# A nanobody against the helix and hairpin face of a bacterial thermal regulator

The surface covered in this work combined helices with a pair of strands and the proline-containing loop that joins them into a hairpin. It belongs to a bacterial lineage-specific thermal regulator protein, of which the sequence below may be a single domain.

Target sequence: MSDNESLVKNKIKELRKGVLELAVLKIISDSERYGYDIIEVLKDGSLATSEGTIYPLLTRLKNEGLIVYKWEESDKGPPRKYYTISDKGRDLMDELLEEWRKIDSGLRKIIGGR

Starting nanobody (VHH): QVQLQESGGGLVQPGGSLRLSCTASESISSLEGMGWYRQISGKERELVARIRTENGKKDYSDSVKGRFTITRDNTKNTVYLQMNSLKRGDTAVYYCNALVDDGFEISQIWGQGTQVTVSS

This is the structural model for those sequences.
């Protein structure tokens, strides 16, 4: 793989990283979610990602107090872990959404020739 | 690794009682929960009872509710299953189960199992 191909991959990853965190917070704020369900909603929103990316992100968000997990008994398998947003997480999400709207609006003006 | 040691199985008449014990090799206050599953011959292993560490909430299968009671003793790292009004349908291998948060999912740790036989 050339250095240019690695650079492009890394830059795309950095671009998606901040959006991914906001998207995850929003998905969890709308309803309680199992980890796999979060991956499916991201895929449907063209933000497809892997378990190897999403689970470390969820762990970080939990450690920062932005989300919490619970578990419930399952009829046929091990108990299932699911996530909900905390009050702190909701406050941060609201701030991030406001900032995202400013970024989106500003970038559209730049791309559109003004 | 957490290790579980069960005791208390045996043969009992219908209507009788047994008490199962399960001792963990580590503090049970560090686990997400402990409980009991059973495997009736020819069937899949099923949840019997569980007690949650965080709030002490107890979950029972419908088939044992009102007859079985789960309790814990944190000082002995032990969980008990008191089984009253036993029926022939309760005959099974009973397995102690512990839940561990491994960061991504809830993992299960199993004991070796103890046979409970309800027979006249």
């Amino acid at each position: 793989m050339s250095d240019n191909e690695s650079l492009v991959k890394n830059k795309i990853k950095e671009l998606r990283k901040g959006v991914l965190e906001l998207a995850v917070l929003k998905i969890i704020s709308d309803s309680e979610r199992y980890g796999y369900d979060i991956i499916e909603v991201l895929k449907d929103g063209s933000l497809a990602t892997s378990e190897g990316t999403i689970y470390p992100l969820l762990t970080r968000l939990k450690n920062e107090g932005l989300i919490v997990y619970k578990w419930e008994e399952s009829d046929k398998g091990p108990p299932r872990k699911y996530y909900t947003i905390s009050d702190k997480g909701r406050d941060l999400m609201d701030e991030l959404l406001e900032e995202w709207r400013k970024i989106d609006s500003g970038l559209r003006k730049i791309i559109g020739g003004r | 690794q957490v290790q579980l040691q069960e005791s208390g199985g045996g043969l009992v008449q219908p209507g009788g009682s047994l008490r199962l014990s399960c001792t963990a090799s580590e503090s049970i206050s560090s686990l997400e929960g402990m409980g009991w599953y059973r495997q009736i011959s020819g069937k899949e292993r099923e949840l019997v009872a569980r007690i949650r560490t965080e709030n002490g909430k107890k979950d029972y299968s419908d088939s044992v509710k009102g007859r079985f009671t789960i309790t814990r003793d944190n000082t002995k790292n032990t969980v008990y299953l008191q089984m009253n009004s036993l029926k022939r349908g309760d005959t099974a291998v009973y397995y102690c189960n512990a839940l561990v948060d491994d960061g991504f999912e809830i993992s299960q740790i199993w004991g070796q199992g103890t046979q409970v036989t309800v027979s006249s």

All structures and binding effects described here were computed, and however reasonable they look, none was measured. Residues are numbered sequentially along each chain, not by an antibody scheme. Each candidate was made from the best design so far, called the baseline, and compared with it. The starting nanobody had no reliable docked position.

## The CDR3 loop

Candidate 1, Asp101Glu + Glu105His, left predicted binding essentially unchanged. Lengthening one CDR3 acid and replacing another with histidine still produced no dependable pose, so there were no contacts to interpret. The starting design remained the baseline.

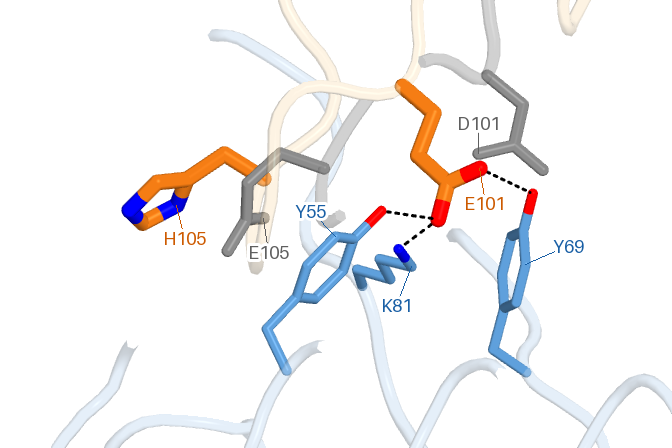
Asp101Glu + Glu105His near target Tyr55, Tyr69 and Lys81, with old side chains in gray, new ones in orange and target residues in blue. The close-ups each come from a single predicted structure, whose polar contacts are dashed; the description keeps to bonds found in a majority of the models.

Candidate 2, Glu32Asp + Asp101Arg, gave a predicted loss. It shortened an acid in CDR1 and reversed a charge in CDR3. Neither this design nor the baseline docked convincingly, which left the loss unexplained.

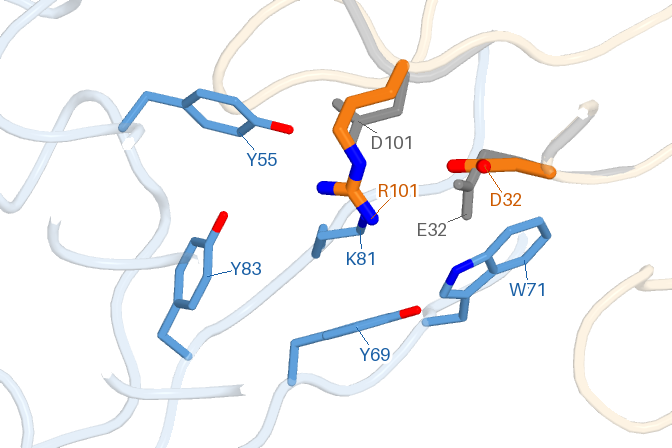
Glu32Asp + Asp101Arg, with the old binder laid onto the new pose, near target Tyr55, Tyr69, Trp71, Lys81 and Tyr83.

Candidate 3, Asp101Gln + Gly103Glu, brought a predicted gain and became the baseline. A well-defined pose now appeared, in which the binder's Gln101 lay against target Tyr55 and Lys81 and hydrogen bonded to both. A neutral amide can both donate and accept hydrogen bonds, which suits such partners. The binder's Glu103 rested on target Glu51 and Tyr55 and bonded to the backbone of target Gly52, although it also put a negative charge beside Glu51. Replacing glycine may have stiffened the loop as well, but the credit could not be divided between the edits.

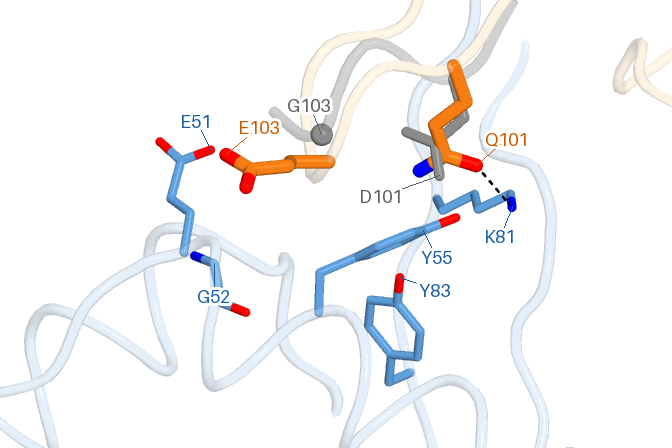
Asp101Gln + Gly103Glu, with the old binder laid onto the new pose, near target Glu51, Gly52, Tyr55, Lys81 and Tyr83.

With Leu99Ser + Phe104Tyr, candidate 4 showed a large predicted loss. In the baseline, the binder's Leu99 had leaned on target Pro79, while its Phe104 filled a pocket formed by target Gly35, Tyr36, Ile39, Glu51, Ile54, Tyr55, Leu58 and Tyr83. The candidate no longer docked reliably. Serine offers little nonpolar surface to a proline, and a tyrosine hydroxyl is costly to bury without a partner, so either edit could have been responsible.

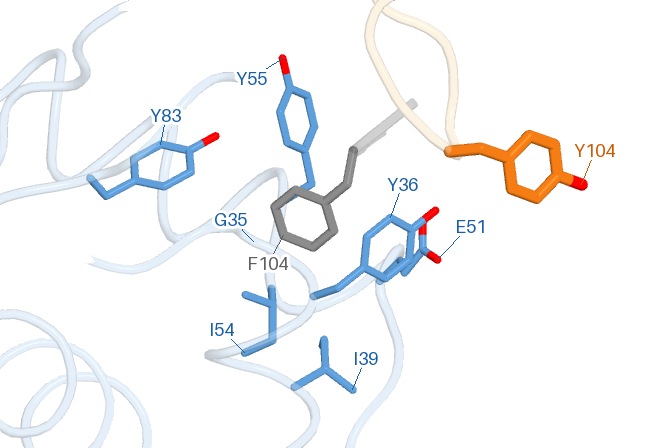
Phe104Tyr, laid onto the earlier pose, among target Gly35, Tyr36, Ile39, Glu51, Ile54, Tyr55 and Tyr83.

## The tip of the target's hairpin

Candidate 5 combined Leu99Met + Glu105Ile, for a predicted loss. The binder's Glu105 had hydrogen bonded to target Tyr36, which an isoleucine side chain cannot do, and methionine changed the shape presented to target Pro79. The pose became uncertain, and this pair alone could not show which edit mattered.

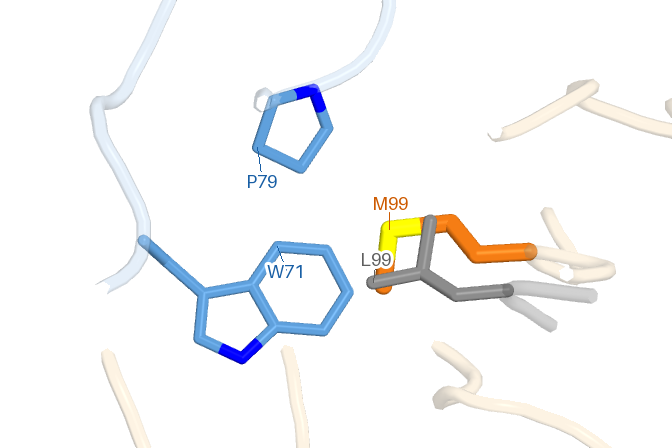
Leu99Met beside target Trp71 and Pro79.

A large predicted loss followed from Leu99Gln + Ile106Gln in candidate 6. The binder's Ile106 had packed against target Trp71, Pro78, Pro79 and Arg80, sharing Pro79 with Leu99. With both positions polar, no credible pose remained. Tryptophan and proline rings present largely nonpolar faces, which probably made poor partners for the amides.

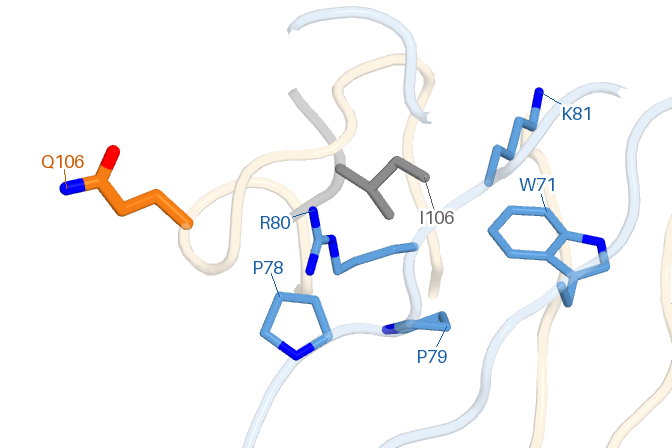
Ile106Gln, laid onto the earlier pose, near target Trp71, Pro78, Pro79, Arg80 and Lys81.

Candidate 7 carried Leu99Met alone and gave a predicted loss. The well-defined pose, with leucine against target Pro79, again disappeared, so this edit could have accounted for candidate 5 without Glu105Ile. Methionine is also hydrophobic, which suggested that leucine's compact, branched shape mattered too. Candidate 3 stayed the baseline.

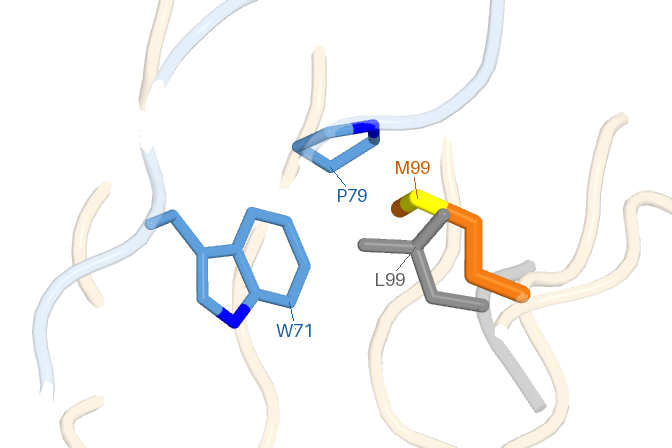
Leu99Met as a single edit, beside target Trp71 and Pro79.

## The helical pocket

Phe104Leu, the only edit in candidate 8, produced a predicted gain and was carried forward. The binder's Leu104 kept contact with target Gly35, Tyr36, Ile39, Glu51 and Tyr55, but did not reach Ile54, Leu58 or Tyr83. Its backbone formed a new hydrogen bond to target Glu51. Nearby, the binder's Gln101 lost its hydrogen bond to target Tyr55 and its packing on Lys81, and Glu103 drew away from Tyr55.

The design therefore improved while touching less of the pocket. One reading is that a smaller nonpolar side chain seated more comfortably and let the backbone approach target Glu51.

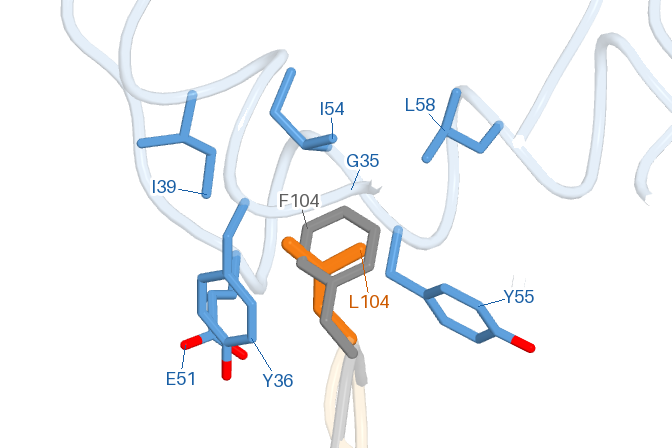
Phe104Leu among target Gly35, Tyr36, Ile39, Glu51, Ile54, Tyr55 and Leu58.

## CDR2, CDR3 and the target's strands

Candidate 9, Arg52Asn + Leu99Phe + Asp102Asn, came out as a predicted loss. The binder's Arg52 had lain on target Trp71 and formed a salt bridge with Glu73. Asparagine kept the Trp71 contact but traded the bridge for a hydrogen bond to target Tyr69. The binder's Phe99 spread across target Trp71, Pro78 and Pro79, while position 102 only grazed target Glu51, as before.

The binder's Ile106 lost target Trp71 and gained Pro78, its Arg50 met Trp71, and its Glu54 stopped packing on Tyr69. The bulkier residue at 99 may have displaced its neighbours, though no single cause was isolated.

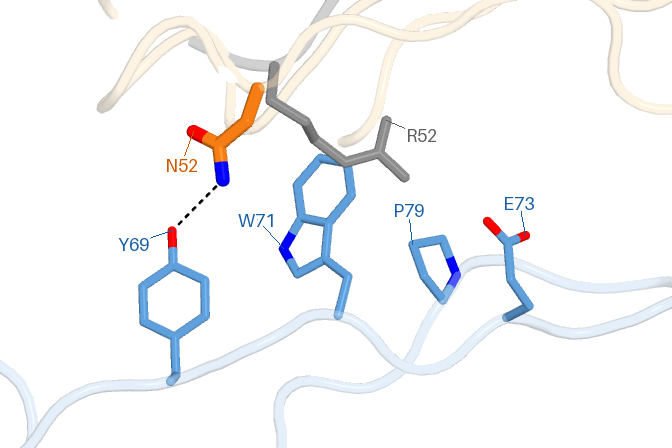
Arg52Asn near target Tyr69, Trp71, Glu73 and Pro79.

For candidate 10, Arg52Leu + Ile106Trp, the result was a large predicted loss. Leucine could not keep the salt bridge to target Glu73, and tryptophan added considerable bulk where the binder's Ile106 had fitted against target Trp71 and Lys81. Crowding was a plausible cause, but without a trustworthy pose it could not be confirmed.

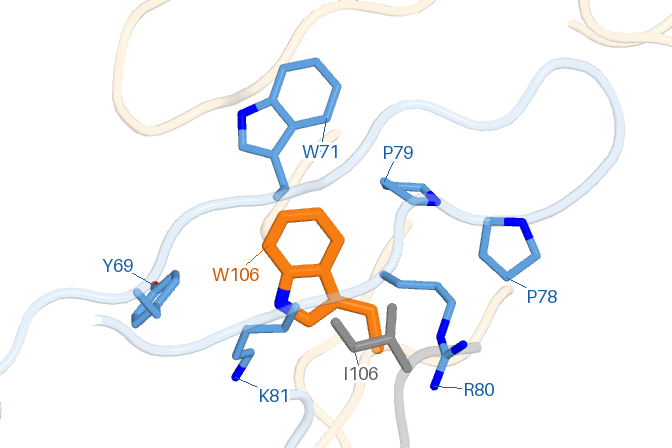
Ile106Trp near target Tyr69, Trp71, Pro78, Pro79, Arg80 and Lys81.

Candidate 11, Arg52Lys + Gln101Phe + Glu103Asp, also gave a large predicted loss and had no settled pose. Lysine preserved the charge facing target Glu73, and aspartate preserved the like charge beside target Glu51, each with altered geometry. Phenylalanine was the sharpest chemical change, since it could not replace the hydrogen bond from the binder's Gln101 to target Lys81. That made it a reasonable suspect, though an unproven one.

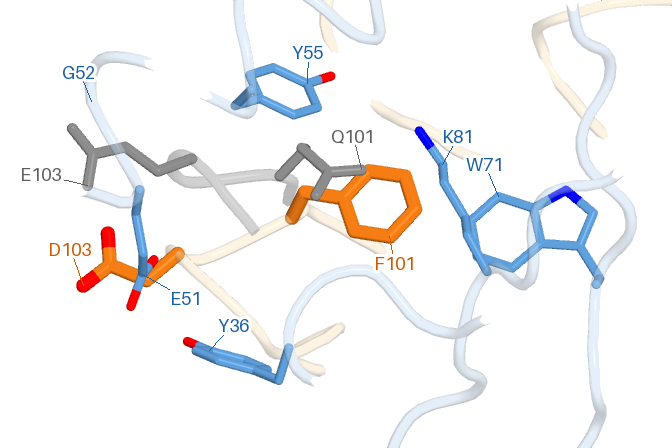
Gln101Phe + Glu103Asp, laid onto the earlier pose, near target Tyr36, Glu51, Gly52, Tyr55, Trp71 and Lys81.

Arg52Phe + Asp102His + Glu105Lys earned candidate 12 a predicted gain, making it the new baseline. The binder's Phe52 gave up the salt bridge to target Glu73 but covered both Trp71 and Pro79, whose rings suit an aromatic partner. The binder's Leu47 now touched target Glu73, its Arg50 reached Pro79, and its Gln101 regained the hydrogen bond to Tyr55, while Ile106 left target Lys81.

The binder's His102 and Lys105 made only glancing contacts, both with target Glu51 and the lysine also with Tyr36. Removing acids near Glu51 may nevertheless have eased repulsion. Whichever edit contributed most, the salt bridge from position 52 had proved dispensable in this combination.

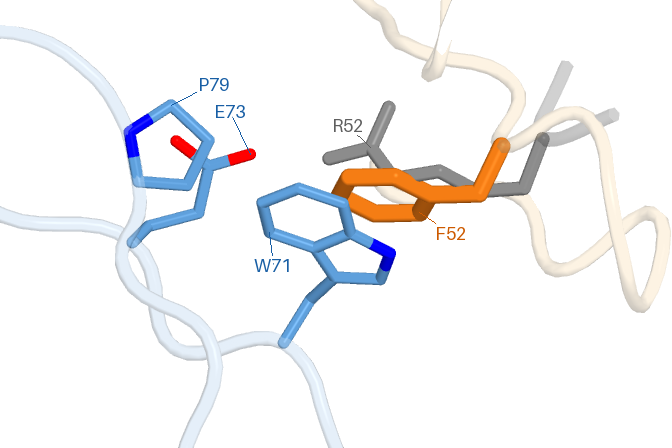
Arg52Phe near target Trp71, Glu73 and Pro79.

Candidate 13, Glu54Leu + Leu99Phe, suffered a large predicted loss. In CDR2, the binder's Glu54 had formed a salt bridge with target Lys62 and had both packed against and hydrogen bonded to Tyr69. Leucine merely brushed Tyr69. The binder's Phe99 added target Trp71 to its Pro79 contact, but the salt bridge from binder Glu32 to target Lys81 disappeared, as did the Leu47 contact with target Glu73 and the Gln101 bond to target Tyr55. Extra nonpolar contact apparently did not make up for the lost polar pairings.

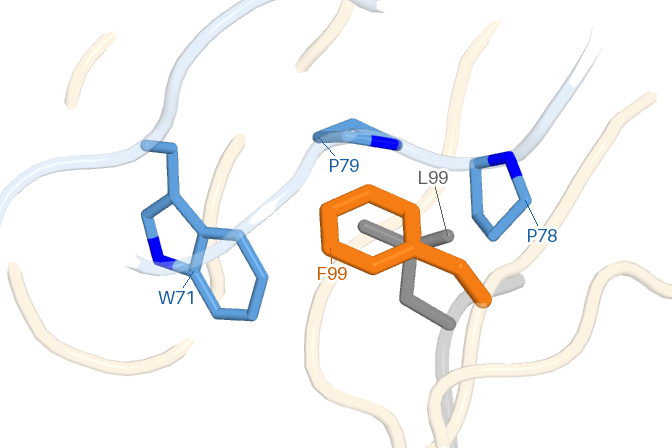
Leu99Phe near target Trp71, Pro78 and Pro79.

Candidate 14 paired Arg50Ile + Phe52Arg, and the outcome was a large predicted loss. The binder's Arg50 had formed a salt bridge with target Glu73 and packed on Pro79, whereas isoleucine made no lasting contact. The restored Arg52 bridged to Glu73 and lay on Trp71 but missed Pro79, and the binder's Ile106 shifted from target Pro78 to Lys81. A salt bridge from position 52 thus did not rescue the design, perhaps because both edits loosened the hold on the target's prolines.

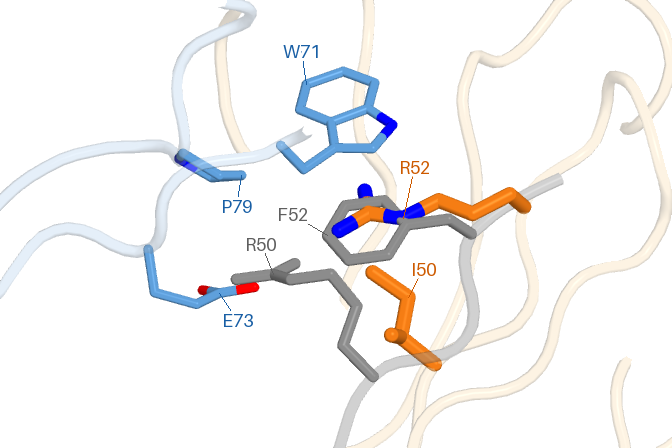
Arg50Ile + Phe52Arg near target Trp71, Glu73 and Pro79.

## Around the target's glutamates

In candidate 15, Asp59His + Glu103Gln yielded a predicted gain, and both edits entered the baseline. The binder's Asp59 had sat close to target Glu73, and its Glu103 close to target Glu51, each placing acid against acid. His59 now packed on Glu73, as did the binder's Arg50, while Gln103 kept the contact with Glu51 without the charge. Relief of repulsion was the likely explanation, though the two sites were not tested separately.

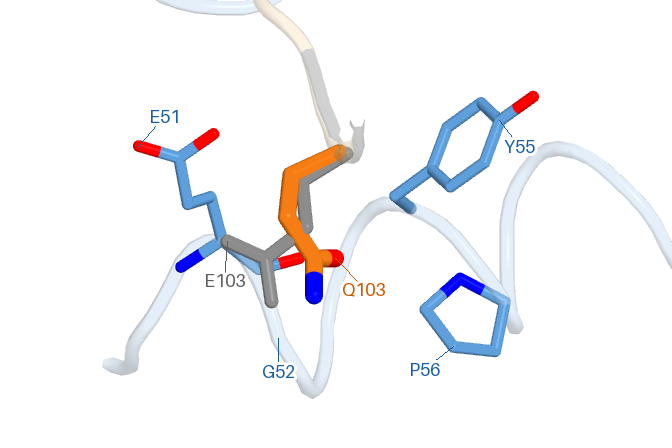
Glu103Gln near target Glu51, Gly52, Tyr55 and Pro56.

Candidate 16, Glu32Leu + Leu104Lys, gave a large predicted loss. The binder's Glu32 had rested on target Trp71 and formed a salt bridge with Lys81, which leucine could not maintain. Lysine put a charge where the binder's Leu104 had occupied the largely nonpolar pocket. Despite the nearby target Glu51, no reliable pose was found, and either edit could have been the cause.

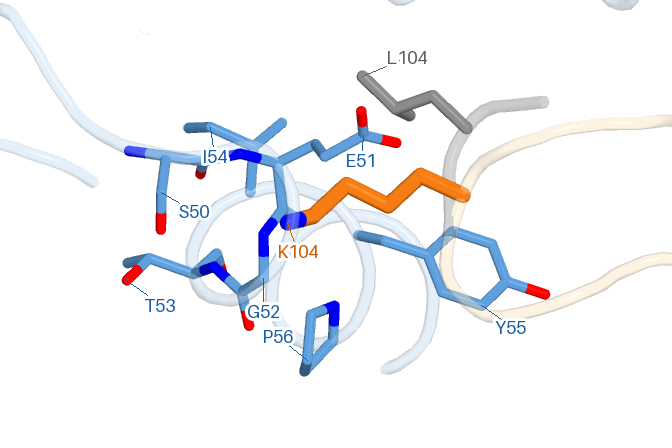
Leu104Lys, laid onto the earlier pose, near target Ser50, Glu51, Gly52, Thr53, Ile54, Tyr55 and Pro56.

## The resulting design

Candidate 15 was the best overall, with a well-defined modelled interface and a large predicted gain over the start. It carried Arg52Phe + Asp59His + Asp101Gln + Asp102His + Gly103Gln + Phe104Leu + Glu105Lys.

Final nanobody: QVQLQESGGGLVQPGGSLRLSCTASESISSLEGMGWYRQISGKERELVARIFTENGKKHYSDSVKGRFTITRDNTKNTVYLQMNSLKRGDTAVYYCNALVQHQLKISQIWGQGTQVTVSS

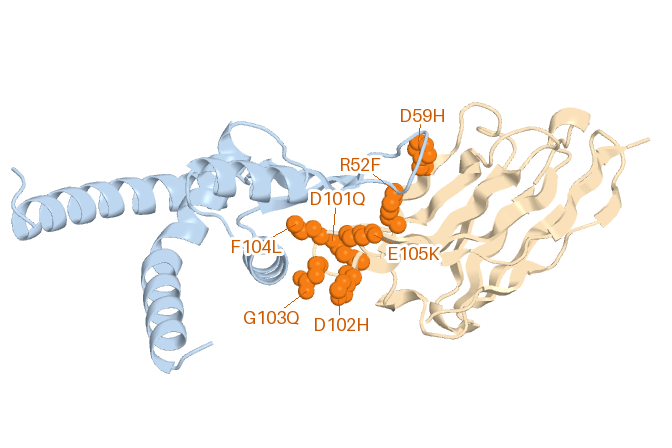
The whole final complex, with the target in pale blue, the binder in pale orange and side chains that differ from the start as orange spheres.

## What the target wants from a binder

In the helical pocket, the predictions favored a medium-sized nonpolar side chain at binder position 104, with leucine preferred to phenylalanine. Beside it, they favored a neutral amide at 101, hydrogen bonding to target Tyr55 and Lys81.

On the hairpin, they favored close-fitting nonpolar cover of target Trp71, Pro78 and Pro79, supplied by the binder's Phe52, Leu99 and Ile106, with Gln108 also touching Pro78. Every candidate that replaced Leu99 or Ile106 was a predicted loss, whether the substitute was polar or hydrophobic.

Around these patches, the predictions favored keeping the salt bridges from binder Glu32 to target Lys81, binder Arg50 to target Glu73, and binder Glu54 to target Lys62. Next to the target's Glu51 and Glu73, they preferred non-acidic residues such as the binder's Gln103 and His59.

The changes they disfavored were polar or charged groups at 104, extra bulk at 99 or 106, and nonpolar replacements for the salt-bridging residues at 32, 50 and 54. Only Phe104Leu and Leu99Met were tested alone, so the other preferences rest on combined edits and modelled contacts.